# Reading mutations in a nanobody against FliT

The nanobody covers a helical surface of the flagellar protein FliT from Terrilactibacillus, where hydrophobic side chains lie among polar and charged ones. All structures and outcomes here are computed, so experiments might show something different.

Target sequence: MDAVEKIYELTMALQQSISEYHKEARDETIEQIQSLLAERGEWMKKLPPSYSTEQKALGKKIVELNQVIDPGLKSICNDIRNDLIMLKRKRKTSHRYRNPYQGPPVDGMFLDKKE

Starting nanobody: QVQLVESGGGLVQPGGSLRLSCAASGSTGLILRSGWYRQAPGKQRELVAHIAISGSIKYADSVKGRFTISRDNAKNTVYLQMNSLKPEDTAVYYCNELRLRSARSRRSNSPFYDSWGQGTQVTVSS

A model of the two together, with the target as the first chain:
């Protein structure tokens, strides 16, 4: 399969997954988006040094799709960060009057400090 | 960087049990989900189990009722308890974690950081 055609197909699927996002299906949507981004990244490594007229036309469509995809993806990621920040704050404030034991953490959610 | 190290693989008879562990070291980003995949020789890598940030768990149909995934957040470790093992479970098992990159990161076109361990062999044979 042509790499530009495959990247176009994956970009179309990515836009669709982002447009279908809602909190009740967030885990499934994250997995779909991650899988599509990863596969697209691998195909981008296979791009040729020059493009045919048809490949250039597909490239333009990919750029136009990304203009919609990028803000949508940013919005989803901000929604996730906000929810995780709220969850962390709730767990820290559960240390009010500490007569009962603090239970073991049920997750390892912390803000990423690398980079 | 996050480094994932699997342990607990080995040789076991059919019907036996193994418990795999995957310890994460390095920076602790926002974990979106942890999981286990496996790959038998000549086959594609396949999902075994995921445990999401929400606590939601998904299993492959072939392991439902036999395998249990869990996570100890204090130890930064994910586990796979494998019971009633069959020869068809023979594979290299890989730990995988998906994390959300910092909003300040500029190192990738993806907001996600997908980390993989090197794998641990599980062999189920008489």
């Amino acid at each position: 399969m042509d790499a530009v055609e495959k990247i176009y197909e994956l970009t179309m699927a990515l836009q669709q997954s982002i447009s279908e996002y809602h909190k009740e299906a967030r885990d499934e949507t994250i997995e779909q988006i991650q899988s599509l981004l990863a596969e697209r990244g691998e195909w981008m490594k296979k791009l040729p040094p020059s493009y045919s007229t048809e490949q250039k036309a597909l490239g333009k469509k990919i750029v136009e799709l990304n203009q919609v995809i990028d803000p949508g993806l940013k919005s989803i990621c901000n929604d996730i960060r906000n929810d995780l920040i709220m969850l962390k704050r709730k767990r820290k404030t559960s240390h009010r009057y500490r007569n009962p034991y603090q239970g073991p953490p049920v997750d390892g959610m912390f803000l990423d400090k690398k980079e | 960087q996050v480094q994932l190290v699997e342990s607990g693989g080995g040789l076991v008879q059919p019907g036996g049990s193994l418990r795999l562990s995957c310890a994460a070291s390095g920076s602790t980003g926002l974990i979106l989900r942890s999981g286990w995949y496996r790959q038998a020789p000549g086959k594609q890598r396949e999902l075994v189990a995921h445990i999401a940030i929400s606590g939601s768990i998904k299993y492959a149909d072939s392991v439902k009722g036999r395998f249990t995934i869990s996570r100890d957040n204090a130890k930064n470790t994910v586990y796979l308890q494998m019971n009633s093992l069959k020869p068809e479970d023979t594979a290299v098992y890989y730990c995988n974690e998906l994390r959300l990159r910092s909003a300040r990161s500029r190192r990738s076109n993806s907001p996600f950081y997908d980390s993989w361990g090197q794998g641990t062999q599980v062999t189920v044979s008489s």

Numbering runs sequentially along each chain rather than by an antibody scheme. Each candidate is made from, and compared with, the template: the best design so far.

## 1. S54K/S102D

What happens when serines in CDR2 and CDR3 become charged?

Result: S54K/S102D is predicted to be tolerated, leaving the template unchanged. Binder Ser54 hydrogen-bonds to target Asp27, whereas Lys54 forms a salt bridge with target Asp83 and touches Leu87, but approaches the like-charged Arg26. Binder position 102 stays marginal, and in the shifted pose binder Ser56 bonds to target Asp27. Gains and losses may cancel.

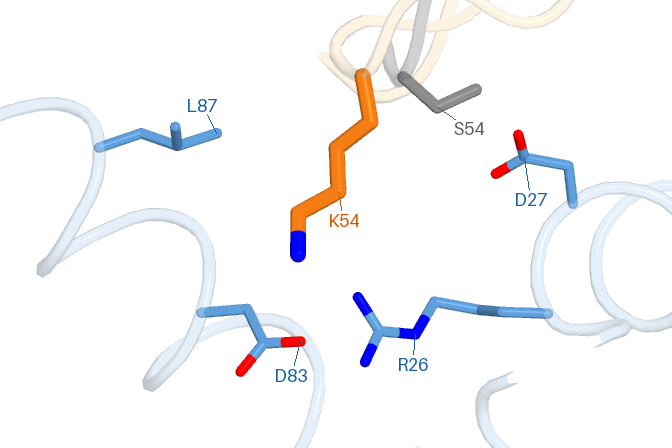
S54K, with the old side chain gray, the new one orange, and target Arg26, Asp27, Asp83 and Leu87 blue. In every panel, a dashed line is a polar contact in that particular model; a bond that most other predictions lack is treated as absent in the text.

## 2. G29D/I31L

How does CDR1 respond to an added acid and a rebranched hydrophobic side chain?

Result: G29D/I31L is predicted to strengthen binding and becomes the template. Binder position 29 has no stable contact either way, and Leu31 only grazes target Leu84 and Asp112. As the pose shifts, binder Asp114 gains a hydrogen bond to target Gln34, and binder Phe112 trades target Leu37 for Cys77. The benefit may be indirect, and neither mutation can be credited alone.

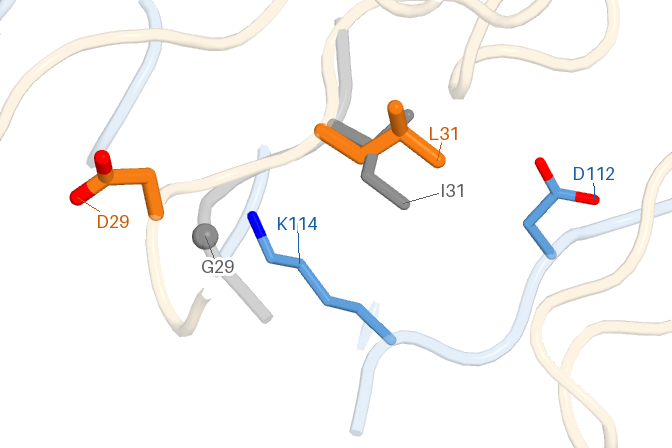
G29D/I31L near target Asp112 and Lys114, with the old binder laid onto the new pose.

## 3. D29G/L100P

What if glycine returns to CDR1 while proline enters CDR3?

Result: D29G/L100P ranks far worse, with no reliable pose. In the template, binder Leu100 rests against target Cys77, Ile80 and Arg81, while binder Asp29 lacks steady contacts. Proline could remove that packing and distort the loop, though its effect is not isolated.

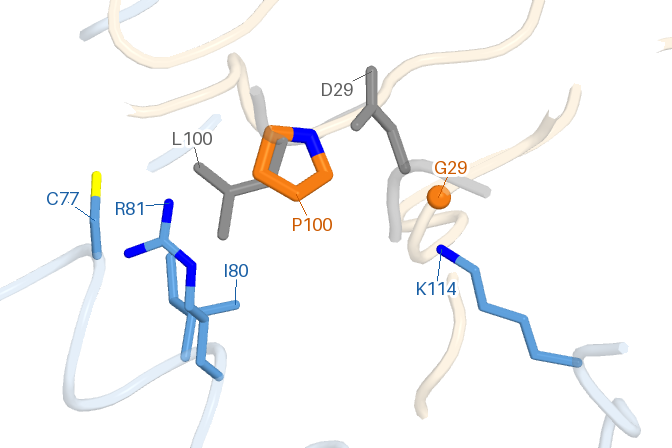
D29G/L100P overlaid on the earlier pose, with target Cys77, Ile80, Arg81 and Lys114.

## 4. R33Y/S56Y

How do tyrosines fare in CDR1 and CDR2?

Result: R33Y/S56Y is predicted to be severely damaging, and the binder cannot be placed confidently. Binder Arg33 forms a salt bridge with target Glu31 that tyrosine cannot replace, while binder Ser56 merely brushes target Asp27. Lost charge or added bulk could be responsible.

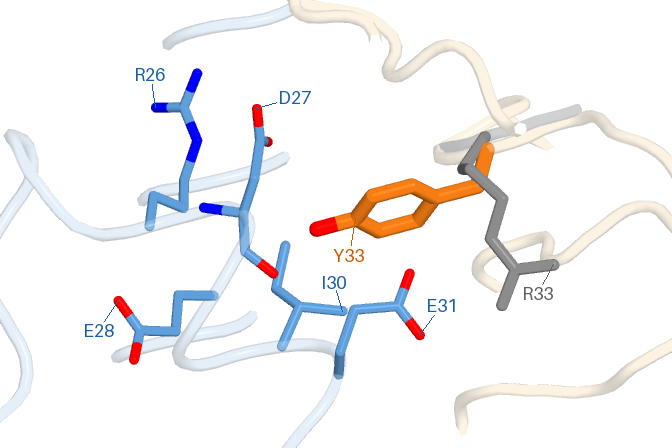
R33Y overlaid on the earlier pose, with target Arg26, Asp27, Glu28, Ile30 and Glu31.

## 5. L31Q/L32D

What follows when two CDR1 leucines turn polar?

Result: L31Q/L32D is predicted to destabilize the complex greatly, leaving its arrangement uncertain. Both leucines make only light contacts, Leu32 with target Ile30, Ile80 and Leu84. Aspartate would plausibly suit those hydrophobic neighbors poorly, but the glutamine may also contribute.

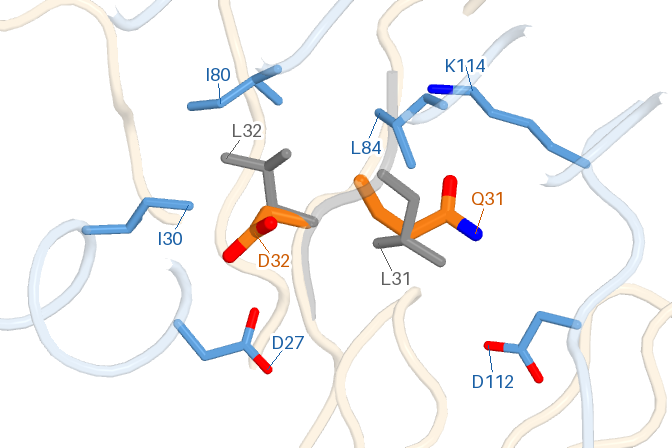
L31Q/L32D overlaid on the earlier pose, with target residues including Ile30, Ile80, Leu84 and Asp112.

## 6. S54K/A103E

How does the CDR2 lysine do alongside a CDR3 glutamate?

Result: S54K/A103E ranks level with the template and is not kept. Binder position 54 again exchanges its hydrogen bond to target Asp27 for a salt bridge to Asp83, now also touching Leu84. Binder Glu103 only skims target Asn78 and Arg81. The exchange looks roughly even.

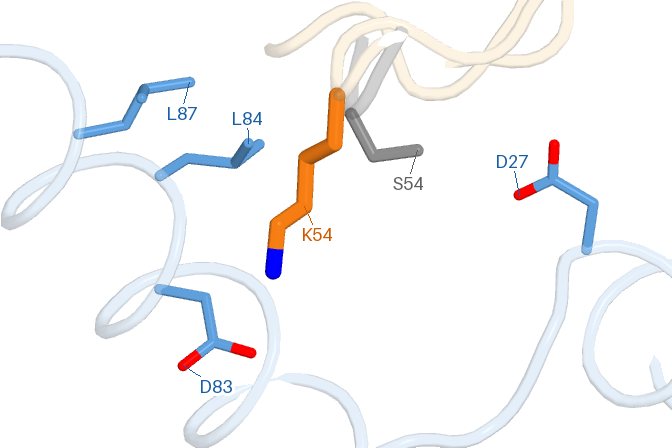
S54K with target Asp27, Asp83, Leu84 and Leu87.

## 7. I57L

Does branching matter at this CDR2 position?

Result: I57L is predicted to be tolerated, and the template stays. The pose shifts, but neither side chain holds a steady contact with FliT.

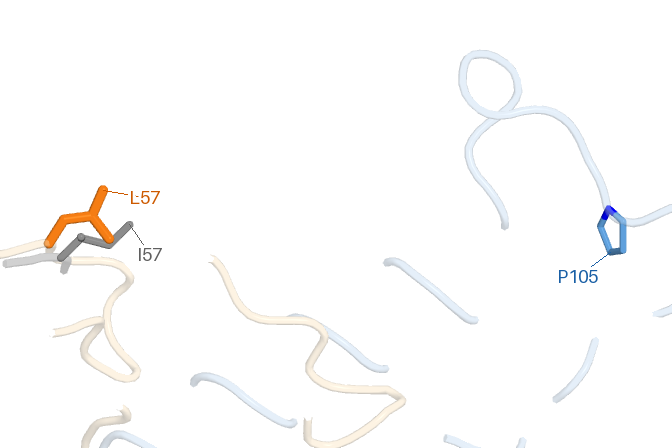
I57L with target Pro105.

## 8. I57V

What about a shorter side chain there?

Result: I57V ranks about the same and is set aside. Valine also has no lasting target contact, so trimming a carbon probably costs no interface packing.

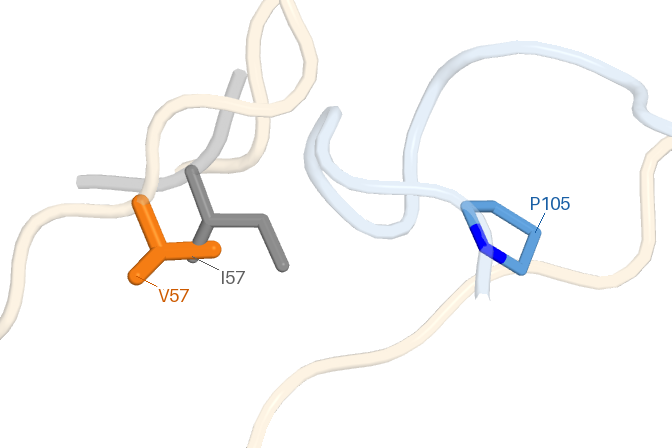
I57V with target Pro105.

## 9. L100V/S110D

What do a smaller hydrophobic residue and a new acid do in CDR3?

Result: L100V/S110D is predicted to weaken binding sharply, and no dependable pose emerges. Valine may not reach target Cys77, Ile80 and Arg81 as leucine does. Binder Ser110 hydrogen-bonds to target Gln34 and lies against Leu37, where a charge may fit badly. Either mutation could explain the loss.

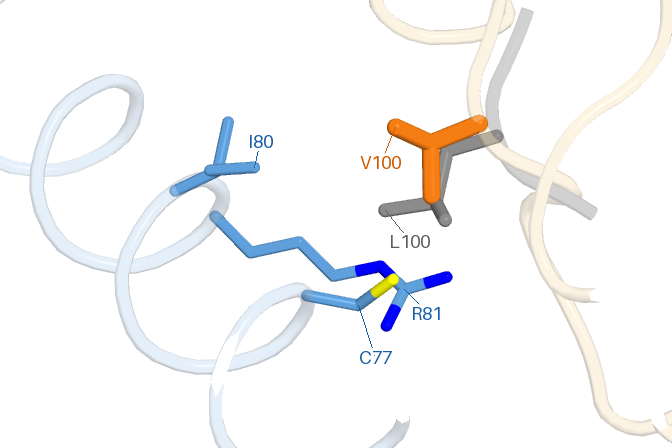
L100V with target Cys77, Ile80 and Arg81.

## 10. T28P/L32Y

How does CDR1 take a proline and an aromatic ring?

Result: T28P/L32Y ranks far worse. Binder Pro28 loses threonine's faint contact with target Lys114. Binder Tyr32 presses against target Arg26, Asp27, Ile30 and Ile80 and hydrogen-bonds to Asp27. However, the pose shifts: binder Ser54 loses target Asp27, and binder Phe112 loses target Ile33 and Cys77. The ring may gain local contacts at the expense of overall fit, although proline's share is unknown.

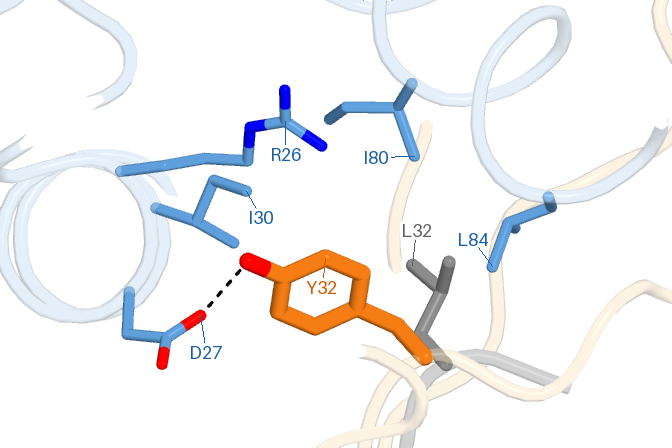
L32Y with target Arg26, Asp27, Ile30, Ile80 and Leu84.

## 11. L32K

What happens with lysine alone at binder position 32?

Result: L32K is predicted to be highly damaging, with no trustworthy placement. This isolates binder Leu32 as important despite its light contact with target Ile30, Ile80 and Leu84. Together with the aspartate and tyrosine candidates, it suggests a need for a medium-sized nonpolar side chain.

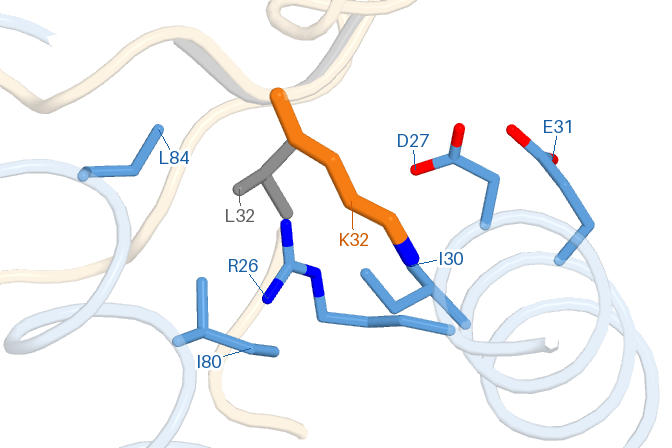
L32K overlaid on the earlier pose, with target residues including Ile30, Ile80 and Leu84.

## 12. R33M

How does methionine compare with arginine in CDR1?

Result: R33M is predicted to destabilize the complex severely, and the pose is unresolved. Methionine is long and flexible but cannot form the salt bridge to target Glu31. Since the tyrosine candidate also lacks that bridge, positive charge probably matters here.

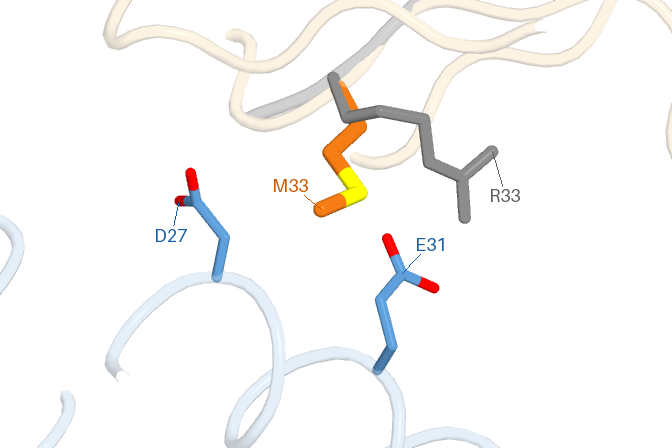
R33M overlaid on the earlier pose, with target Asp27 and Glu31.

## 13. Y113I

What comes of swapping a CDR3 ring for a branched side chain?

Result: Y113I is predicted to be advantageous and joins G29D/I31L in the template. Binder Tyr113 grazes target Gln34, and Ile113 has no steady contact. In the shifted pose, binder His50 meets target Glu31, binder Pro111 meets target Leu73, and binder Phe112 moves from target Cys77 to Leu37. Isoleucine may help by letting its neighbors settle differently.

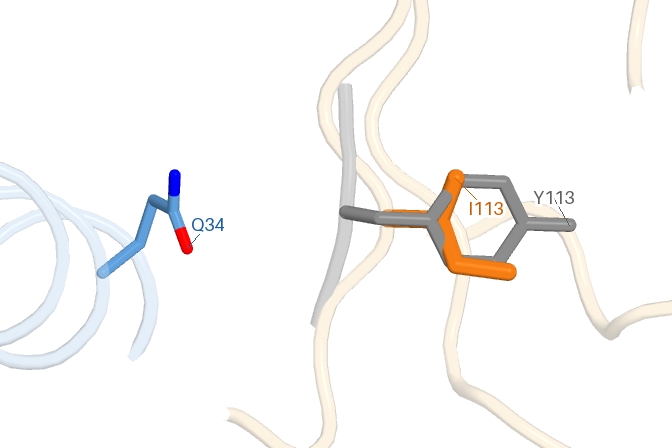
Y113I with target Gln34.

## 14. I57E

Does a negative charge at binder position 57 make a difference?

Result: I57E is predicted to be tolerated but is not carried forward. Neither residue engages FliT steadily. The pose shifts, and binder His50, Ser54 and Ala103 lose contacts with target Glu31, Asp27 and Arg81, respectively. The contacts do not explain why the ranking holds.

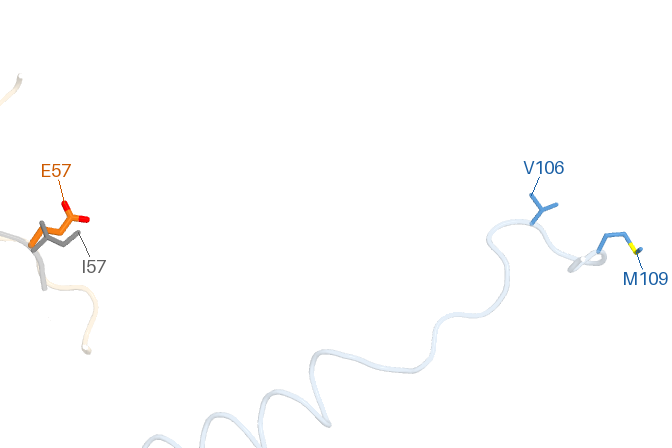
I57E with target Val106 and Met109.

## 15. R101Y

How does tyrosine fare in place of this CDR3 arginine?

Result: R101Y ranks worse. The backbone hydrogen bond to target Arg81 survives, as it needs no particular side chain. The pose shifts, however, and binder Pro111 loses target Leu73, which may account for the decline.

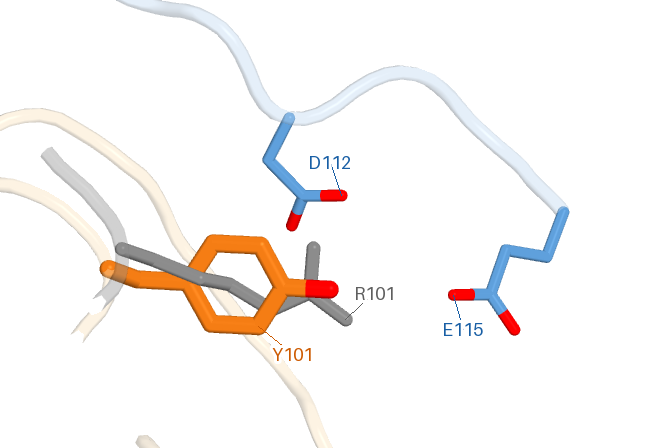
R101Y near target Asp112 and Glu115, with the old binder laid onto the new pose.

## 16. I57L/L98E

What if the CDR2 leucine is paired with glutamate in CDR3?

Result: I57L/L98E is predicted to weaken binding greatly, with no convincing pose. I57L alone is tolerated in an earlier template, which points to L98E. Binder Leu98 lies against target Gln34, and glutamate may lose that packing while bringing negative charge near target Glu31.

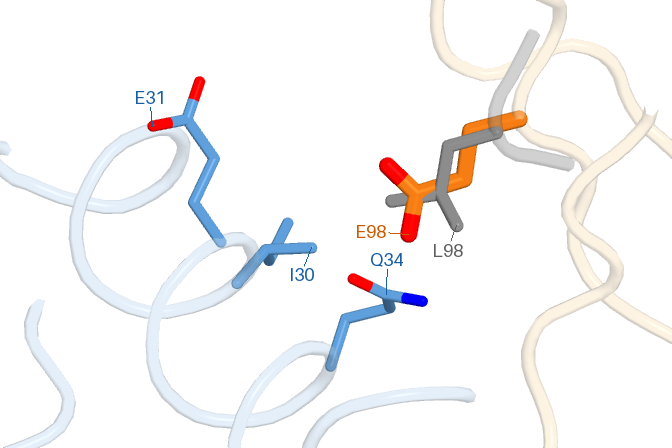
L98E with target Ile30, Glu31 and Gln34.

## 17. A52S

What does an added hydroxyl do in CDR2?

Result: A52S leaves the ranking about level, so the template stands. Alanine's packing against target Asp27 becomes a hydrogen bond. As the pose shifts, binder Ile53 trades target Leu84 for Arg26 and Ile30, binder Arg33 replaces His50 in packing against target Glu31, and binder Leu100 loses target Ile80. These changes appear to balance.

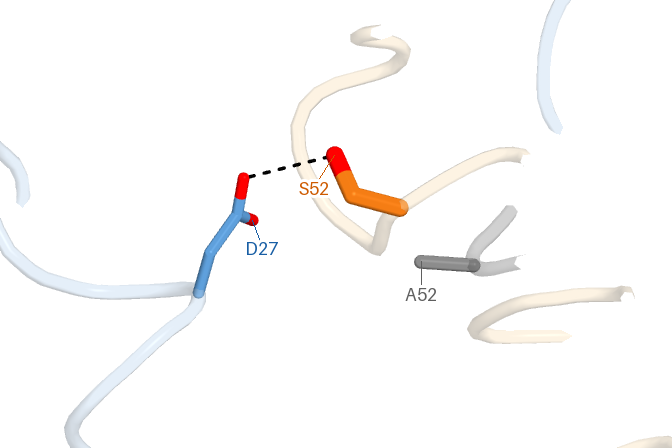
A52S with target Asp27.

## What this target wants from a binder

The best design carries G29D/I31L/Y113I. It ranks far better than the start, and its predicted interface is moderately confident.

Final sequence: QVQLVESGGGLVQPGGSLRLSCAASGSTDLLLRSGWYRQAPGKQRELVAHIAISGSIKYADSVKGRFTISRDNAKNTVYLQMNSLKPEDTAVYYCNELRLRSARSRRSNSPFIDSWGQGTQVTVSS

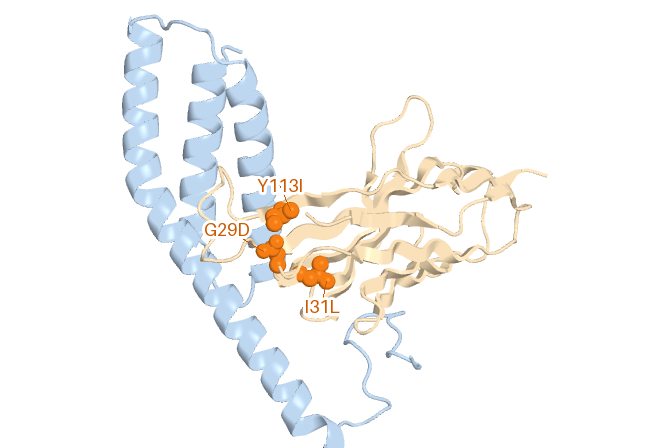
The final complex, with the target pale blue, the binder pale orange and side chains that differ from the start as orange spheres.

The predictions favor hydrophobic CDR3 side chains on the FliT helices: binder Leu98 on target Gln34, Leu100 on target Cys77, Ile80 and Arg81, Pro111 on target Leu73 and Cys77, and Phe112 on target Ile30, Ile33, Gln34 and Leu37. Binder Leu30 and Ile53 cover target Leu84, though their roles, like those of Pro111 and Phe112, rest on contacts alone.

Single mutations support keeping nonpolar Leu32, Arg101 and positively charged Arg33, the binder's partner for target Glu31. Isoleucine is favored over tyrosine at binder position 113, while positions 52, 54 and 57 accept the substitutions tried without clear gain.

The predictions disfavor neutralizing binder position 33 or adding charge at 32 and probably 98. Paired mutations also caution against a bulky ring at 32, and against proline or valine at 100.